The target is an archaeal protein annotated as containing a CggR N-terminal DNA-binding domain, and the sequence used here may be just one domain of it. The binder, a nanobody (VHH), is modelled against a site formed by target helices and an adjoining loop.

Target sequence: MTENRDPVGSLSEDVELLERHISILKTVRENQPVGLIRLSEMTGIPKHRVRYSLKLLEQQGIIHATPDGATVTDRYDGFMNEISRYIDDLAGKIEELRKLL

Starting nanobody: QVQLVESGGGVVQTGDSLMLSCTVSGHTSRIKNLGWFRQTPRKQREFVAAINWEGDVTIYGNSVKGRFTVSRDNAKNMVYLRMNSLKPEDTAVYFCAVGLSLTGPLTRPESYNYWGQGTQVTVSS

In silico complex, binder last:
């Protein structure tokens, strides 16, 4: 992890990464089993970024890789709920930041 | 908001090539994907091609694969559709579109938030 010395840090990059994870995960849920190439084409996300997201999601037990492609696990719903709560909390924090301006 | 202006349409002969352009202006920082669609009076809007904002992911409709190429000019905020080996079946109004999120497949019109007015391409026998 490189320290970001820009006072307006990397929040936008983190949100973009989360968007990619969500997009890939929902696409797998709807089209499973689905491979890397088709996921990249459907989402518009470059293959190396799709591969990175699939790796992380599999390490978390949310995605299962099979010879026929990626599938979601029974942890999918719980994880999507966790993300939803995280996003709600973040939106509240961002709204408070706007008040400081 | 995002504004899209298509250009380069016209009347050509079977077998000709044509290049369409789409100028993208306005608030472009949230654009994720750009697409080309086409429509004839008798049919629903058909997916032609799409490219992500970075230019490194492209996808084509089956009827145009191998004949059409989508590309971007990052410096000019333009997207292009080069159409080779044109056929009468390619006659349509061509629309440029942009999508602001990754929420749907690039092939579906519902994945796009802003649309151009369209440019007519007519391919004679």
């Amino acid at each position: 992890m490189t320290e970001n010395r820009d006072p307006v840090g990397s929040l936008s990059e983190d949100v973009e990464l989360l968007e990619r994870h969500i997009s890939i995960l929902k696409t797998v849920r709807e089209n499973q089993p689905v491979g890397l190439i088709r996921l990249s084409e459907m989402t518009g996300i470059p293959k190396h970024r799709v591969r990175y997201s699939l790796k992380l999601l599999e390490q978390q037990g949310i995605i299962h890789a099979t010879p026929d492609g990626a599938t979601v696990t029974d942890r999918y719903d719980g994880f999507m709920n966790e993300i939803s709560r995280y996003i709600d909390d973040l939106a509240g924090k961002i709204e408070e930041l706007r008040k400081l301006l | 908001q995002v504004q899209l202006v298509e250009s380069g349409g016209g009347v050509v002969q079977t077998g000709d090539s044509l290049m369409l352009s789409c100028t993208v202006s306005g608030h472009t920082s949230r654009i994720k994907n750009l697409g080309w669609f086409r429509q004839t009076p008798r049919k629903q809007r058909e997916f032609v091609a799409a490219i992500n904002w970075e230019g490194d992911v492209t996808i084509y409709g089956n009827s145009v694969k191998g004949r059409f190429t989508v590309s971007r000019d990052n410096a000019k905020n333009m997207v292009y559709l080069r159409m080779n080996s044109l056929k009468p079946e390619d006659t349509a109004v061509y629309f440029c579109a942009v999508g602001l999120s990754l929420t749907g497949p690039l092939t579906r019109p519902e994945s796009y938030n802003y649309w151009g007015q369209g440019t007519q391409v007519t391919v004679s026998s």

Nothing here is measured in the lab: every structure is predicted, and each effect is judged from the computed interface. Numbering runs sequentially along each chain, without an antibody scheme, and residues belong to the binder unless marked as the target's.

At the start, Lys32 in CDR1 forms a salt bridge with target Glu19. In CDR2, Asn52, Asp56 and Val57 meet the target loop at Gly44 and Pro46, while CDR3 makes contact mainly through Leu102 and Leu106. Each variant is built on and compared with the template, meaning the best design so far.

## Variant 1: positions 101 and 104

Two CDR3 mutations come together, serine 101 to leucine and glycine 104 to alanine. The old residues only graze target Glu19 and Met42, respectively. The predicted consequence for complex formation is a large loss. No reliable pose emerges, so the contacts cannot say which mutation is responsible.

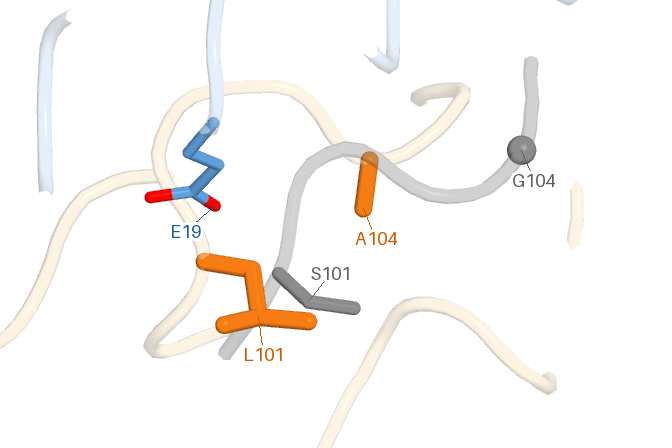
Serine 101 to leucine and glycine 104 to alanine near target Glu19, with old side chains in gray, new ones in orange and target residues in blue. Each close-up shows one of several predicted models, with close polar atoms joined by dashes; only those that persist from model to model count as bonds in the text.

## Variant 2: positions 102 and 105

This variant changes leucine 102 to lysine and proline 105 to lysine. Leu102 rests against target Glu19, Arg20, Ser23 and Ile45, and its backbone hydrogen-bonds to target Glu19 and Ser23. Pro105 brushes target Met42. The result is expected to be a far poorer binder than the template. It cannot be placed with confidence, perhaps because a charge suits the leucine's partly nonpolar surroundings badly, though neither mutation is tested alone.

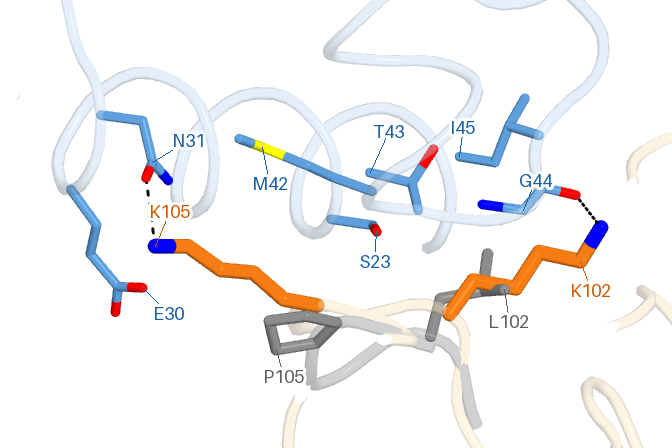
Leucine 102 to lysine and proline 105 to lysine, with target Ser23, Glu30, Met42 and Ile45.

## Variant 3: position 106

The single mutation is leucine 106 to arginine. Leu106 lies against target Thr43 and Gly44 and shares a backbone hydrogen bond with target Met42. Engineered into the template, the mutation is predicted to tighten binding, and it is carried forward.

Arg106 keeps those contacts and adds a hydrogen bond to the backbone of target Glu41. Asn33 gains one to the backbone of target Thr43, while Asp56 leaves target Pro46. Backbone carbonyls near a helix end are often free to accept hydrogen bonds, which may explain the gain.

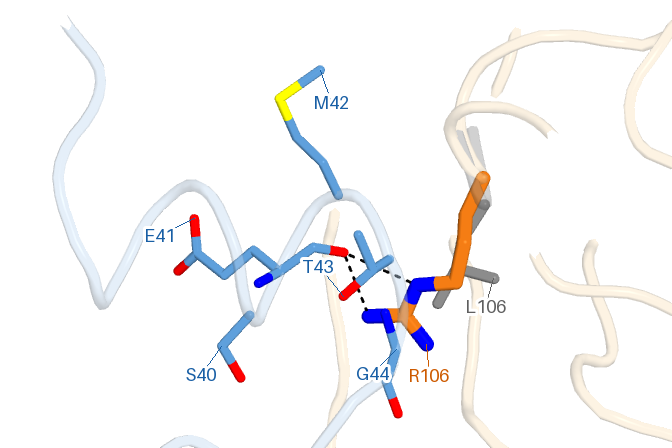
Leucine 106 to arginine, beside target Ser40 through Gly44.

## Variant 4: positions 101 and 105

Serine 101 to leucine is now paired with proline 105 to arginine. The old residues have only glancing contact with target Glu19 and Met42, respectively. For complex formation the computed result is a gain, and this variant becomes the template.

Arg105 forms a salt bridge with target Glu30, whereas Leu101 still only grazes target Glu19. The Asn33 hydrogen bond and the backbone bond from Arg106 to target Met42 disappear. The new charge pair is a plausible reason, although the two mutations are not separated here.

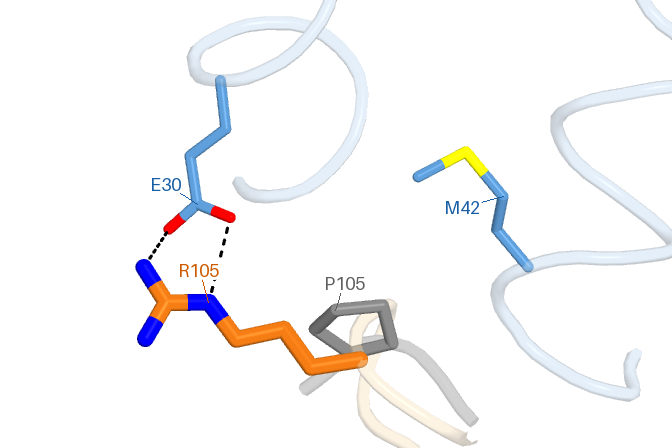
Proline 105 to arginine, with target Glu30 and Met42.

## Variant 5: positions 59 and 106

Isoleucine 59 to valine, in CDR2, accompanies the reversal of arginine 106 to leucine. Ile59 leans on target Glu41, while Arg106 bonds to that residue's backbone and touches target Thr43 and Gly44. The variant is predicted to be a better binder than the template and replaces it.

Val59 still meets target Glu41. The backbones of Arg105 and Leu106 now both hydrogen-bond to that of target Met42, and Asp56 regains target Pro46. CDR3 may be better seated, and the best residue at 106 may depend on its neighbours, but the valine could also contribute.

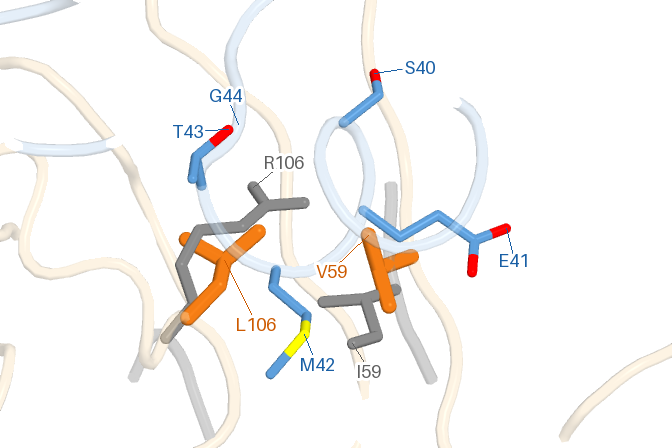
Arginine 106 to leucine and isoleucine 59 to valine, along target Ser40 through Gly44.

## Variant 6: positions 99 and 105

The mutations are glycine 99 to isoleucine and arginine 105 to proline. Gly99, in CDR3, has no lasting target contact, while Arg105 holds target Glu30 and the backbone of target Met42. Built into the template, the pair greatly loosens modelled binding.

Pro105 rests on target Met42 but, lacking both a charge and a backbone NH, makes neither bond. Ile99 stays off the target, and Leu102 loses target Arg20. New contacts from Asn33, Asn52 and Leu101 apparently fail to compensate.

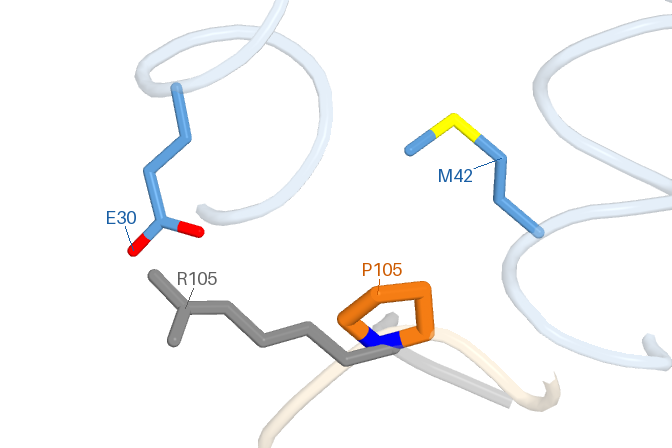
Arginine 105 to proline, with target Glu30 and Met42.

## Variant 7: position 99

Glycine 99 to isoleucine is tried alone, at a position without steady target contact. The predicted effect on complex formation is a loss. Ile99 finds no partner and Asn33 gains a bond to target Thr43, so the contacts do not explain it. A bulky residue may constrain the loop. The milder loss suggests that the proline adds harm of its own in variant 6.

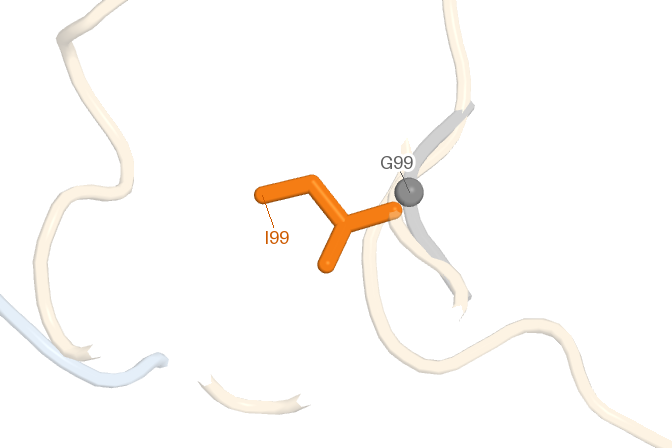
Glycine 99 to isoleucine, with no target residue near enough to draw.

## Variant 8: positions 105 and 113

Arginine 105 to proline comes with asparagine 113 to aspartate. Arg105 bonds to target Glu30 and Met42, while Asn113 in CDR3 has no stable target contact. The prediction is a much poorer binder than the template. Pro105 merely touches target Met42, and Asp113 remains unengaged. Leu102 and Leu106 gain some packing, but the lost arginine bonds probably outweigh it.

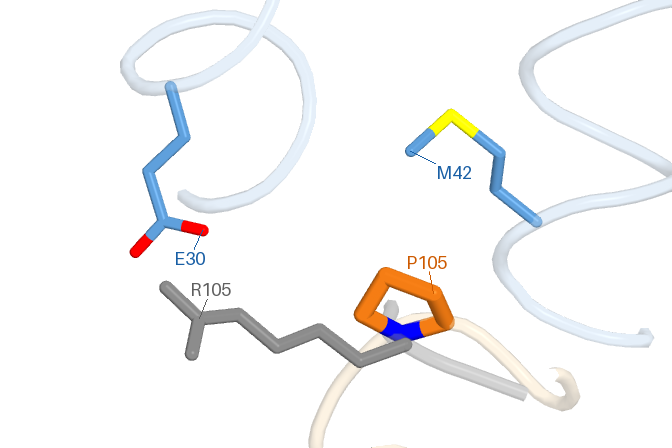
Arginine 105 to proline, beside target Glu30 and Met42.

## Variant 9: positions 57 and 101

This variant changes valine 57 to lysine and leucine 101 to phenylalanine. Val57 sits on target Gly44 and Pro46, and Leu101 skims target Glu19. Introduced into the template, the mutations are predicted to weaken binding sharply. No dependable pose remains. A long, charged lysine may fit the target loop poorly, though the phenylalanine could also be at fault.

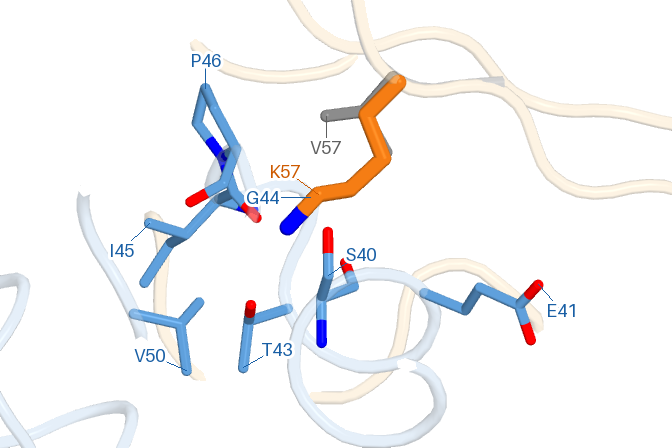
Valine 57 to lysine, with the variant overlaid on the template's pose near target Gly44, Ile45 and Pro46.

## Variant 10: position 59

Valine 59 to asparagine replaces a side chain that rests against target Glu41. The computed consequence for complex formation is a loss. Asn59 hydrogen-bonds to the backbone of target Glu41, and Asn52 and Leu106 gain packing, but both CDR3 backbone bonds to target Met42 vanish. The new polar contact seems to cost two more useful ones.

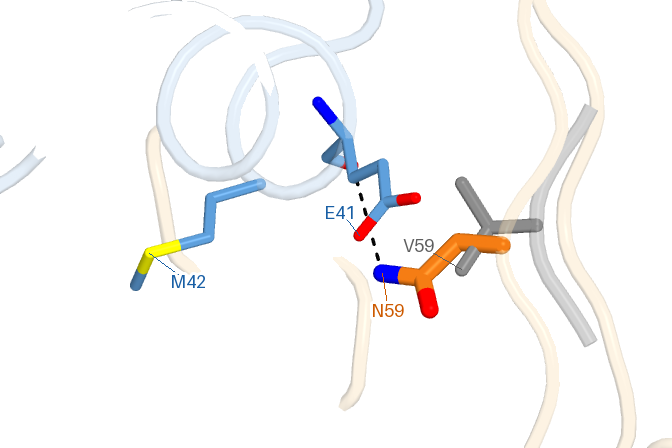
Valine 59 to asparagine, with target Glu41 and Met42.

## Variant 11: positions 102 and 106

The mutations are leucine 102 to arginine and leucine 106 to valine. Leu102 nestles among target Glu19, Arg20 and Ile45, and Leu106 pairs with the backbone of target Met42. The variant is expected to bind far more weakly than the template. Its placement is uncertain. As in variant 2, a positive charge near target Arg20 may be unwelcome, but the valine's share is unknown.

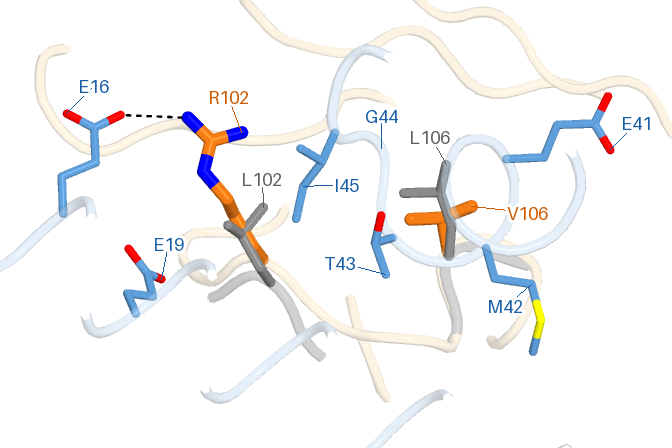
Leucine 102 to arginine and leucine 106 to valine, with target Glu19, Met42 and Ile45.

## Variant 12: positions 33 and 104

Asparagine 33 to valine, in CDR1, joins glycine 104 to aspartate. Asn33 lightly touches target Thr43 and Gly44, as Gly104 does target Ser23, Thr27, Met42 and Thr43. Placed in the template, the pair greatly loosens predicted binding. There is no trustworthy pose to interpret, though repulsion between Asp104 and target Glu30 is one possibility.

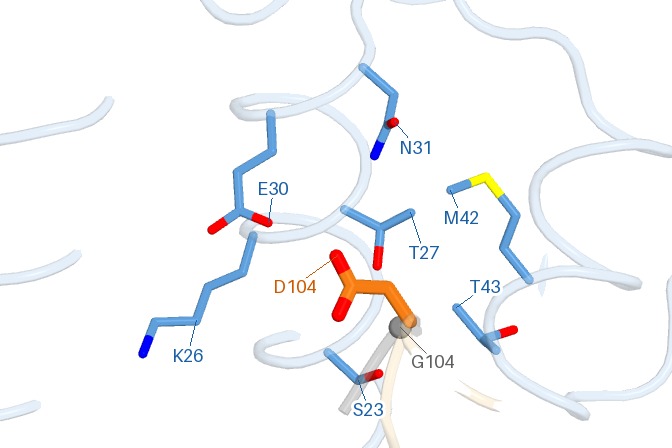
Glycine 104 to aspartate, among target Ser23, Thr27, Glu30 and Met42.

## Variant 13: positions 102 and 103

Leucine 102 to methionine is combined with threonine 103 to serine. Leu102 contacts target Glu19, Arg20, Ser23 and Ile45, while Thr103 grazes target Ser23 and Thr27. The modelled result for complex formation is a large loss.

Met102 keeps similar packing and, like Lys32, reaches target Glu16, but its backbone no longer bonds to target Ser23. Even these conservative mutations may shift the loop, although the contacts only partly explain so large an effect.

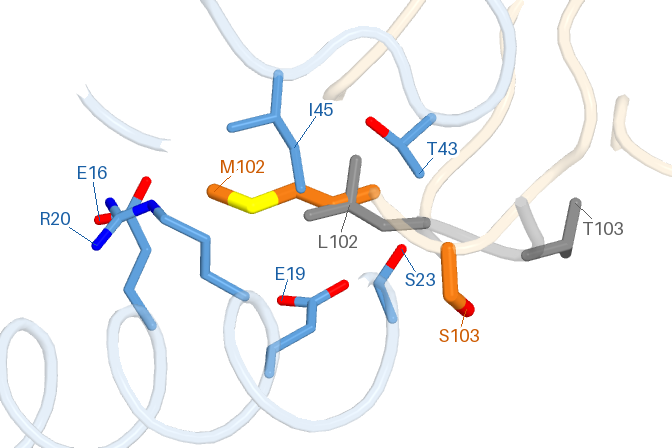
Leucine 102 to methionine and threonine 103 to serine, with target Glu16, Glu19, Arg20, Ser23 and Ile45.

## Variant 14: positions 102 and 106

Here the mutations are leucine 102 to asparagine and leucine 106 to threonine. The first leucine lies against target Glu19, Arg20 and Ile45, and the second bonds to target Met42. The variant is predicted to be a far poorer binder than the template. It finds no convincing pose, possibly because smaller polar side chains cannot replace leucine's nonpolar surface.

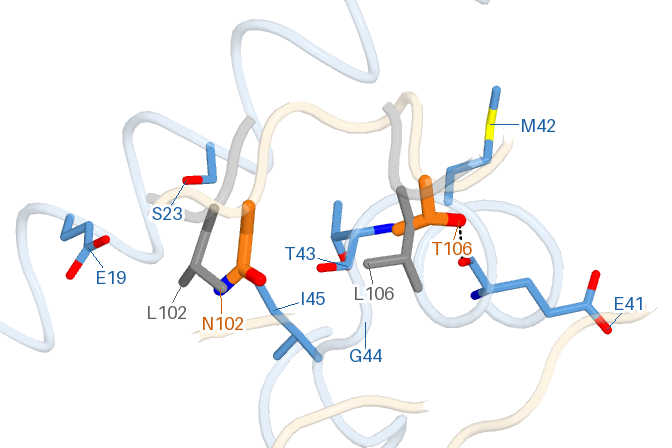
Leucine 102 to asparagine and leucine 106 to threonine, with target Glu19, Ser23, Met42 and Ile45.

## Variant 15: positions 102 and 105

Leucine 102 to histidine and arginine 105 to histidine alter the residues that meet target Glu19, Arg20 and Ile45 and target Glu30, respectively. Engineered into the template, they are computed to loosen binding severely.

The backbone bonds survive, and His102 adds a hydrogen bond to target Thr43. However, its packing against target Glu19 and Arg20 is gone, as are the salt bridge to target Glu30 and the Val57 contact with target Pro46. Backbone bonds alone appear insufficient.

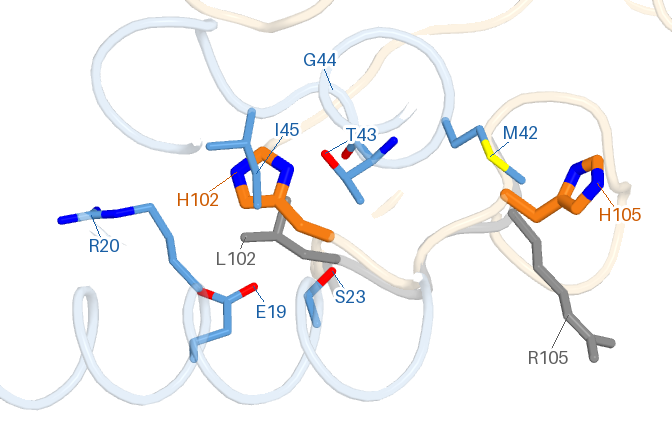
Leucine 102 to histidine and arginine 105 to histidine, with target Glu19, Arg20, Met42, Thr43 and Ile45.

## Variant 16: position 57

Valine 57 to isoleucine adds one carbon to the side chain lying on target Gly44 and Pro46. The predicted consequence for complex formation is a large loss. The nanobody can no longer be positioned reliably, which suggests very little spare room against this target loop and agrees with variant 9.

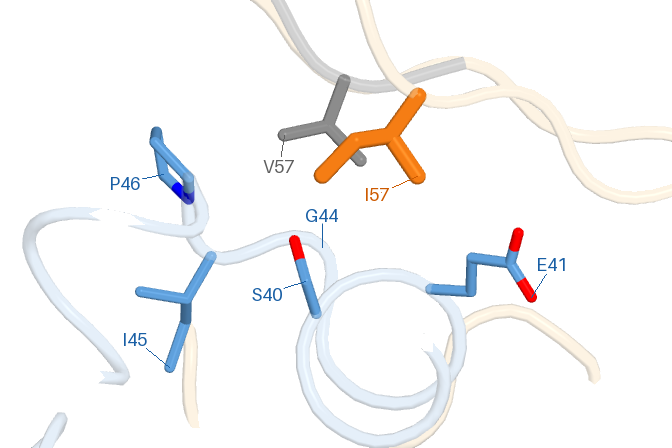
Valine 57 to isoleucine, with target Gly44, Ile45 and Pro46.

## Variant 17: positions 102 and 105

This variant changes leucine 102 to threonine and arginine 105 to isoleucine. Leu102 sits among target Glu19, Arg20 and Ile45, and Arg105 pairs with target Glu30. A much weaker binder than the template is expected. No clear pose results, plausibly because these side chains can supply neither leucine's reach nor arginine's charge.

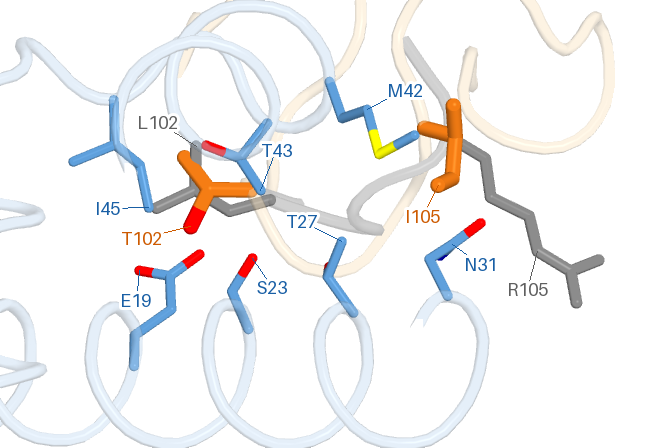
Leucine 102 to threonine and arginine 105 to isoleucine, with target Glu19, Ser23, Met42 and Ile45.

## Variant 18: positions 104 and 105

Glycine 104 to threonine accompanies arginine 105 to proline. Gly104 skims target Ser23, Thr27, Met42 and Thr43, while Arg105 bonds to target Glu30 and Met42. Added to the template, the mutations loosen predicted binding.

Pro105 again loses both bonds, but Thr104 hydrogen-bonds to target Thr27 and lies against target Met42 and Thr43. These contacts may explain why the loss is smaller than in variants 6 and 8. They also indicate that position 104 can accommodate a side chain in some settings.

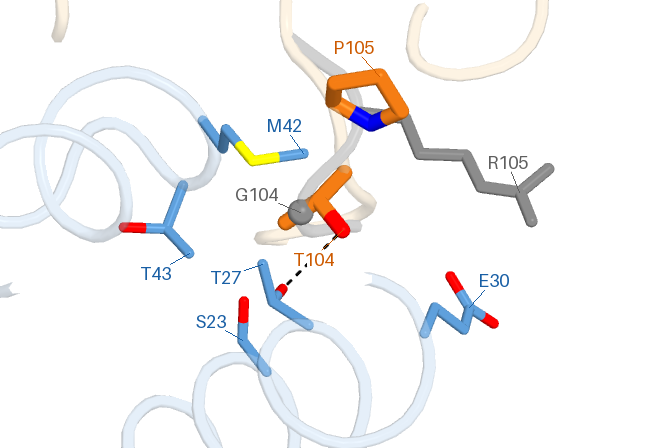
Glycine 104 to threonine and arginine 105 to proline, with target Thr27, Glu30, Met42 and Thr43.

## The resulting design

The best design is variant 5, which has a confidently modelled interface and is predicted to bind far better than the start. It carries isoleucine 59 to valine, serine 101 to leucine and proline 105 to arginine.

Final nanobody: QVQLVESGGGVVQTGDSLMLSCTVSGHTSRIKNLGWFRQTPRKQREFVAAINWEGDVTVYGNSVKGRFTVSRDNAKNMVYLRMNSLKPEDTAVYFCAVGLLLTGRLTRPESYNYWGQGTQVTVSS

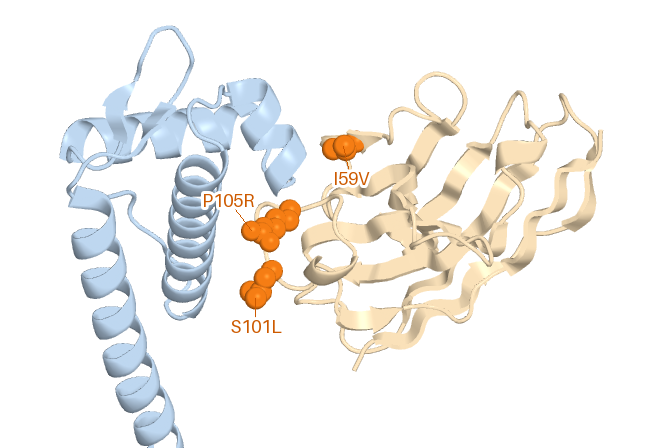
The whole final complex, with the target in pale blue, the binder in pale orange and side chains that differ from the start as orange spheres.

## What the target wants

The predictions favor two CDR3 anchors: leucine at 102 against target Glu19, Arg20 and Ile45, and arginine at 105 paired with target Glu30. They also favor backbone hydrogen bonds from 102 to target Glu19 and Ser23, and from 105 and 106 to target Met42. In CDR2 they prefer compact nonpolar side chains, with Val57 on target Gly44 and Pro46 and Val59 on target Glu41. The best design also retains the Lys32 salt bridge and the Asn52 and Asp56 loop contacts, though no mutation tests them.

The single mutations argue against extra bulk at 57, isoleucine at 99 and asparagine at 59. Every variant that replaces Leu102 or Arg105 is also predicted to bind worse, although each carries a second mutation. An added hydrogen bond is not favored when it comes at the expense of these anchors or of the backbone pairing with target Met42.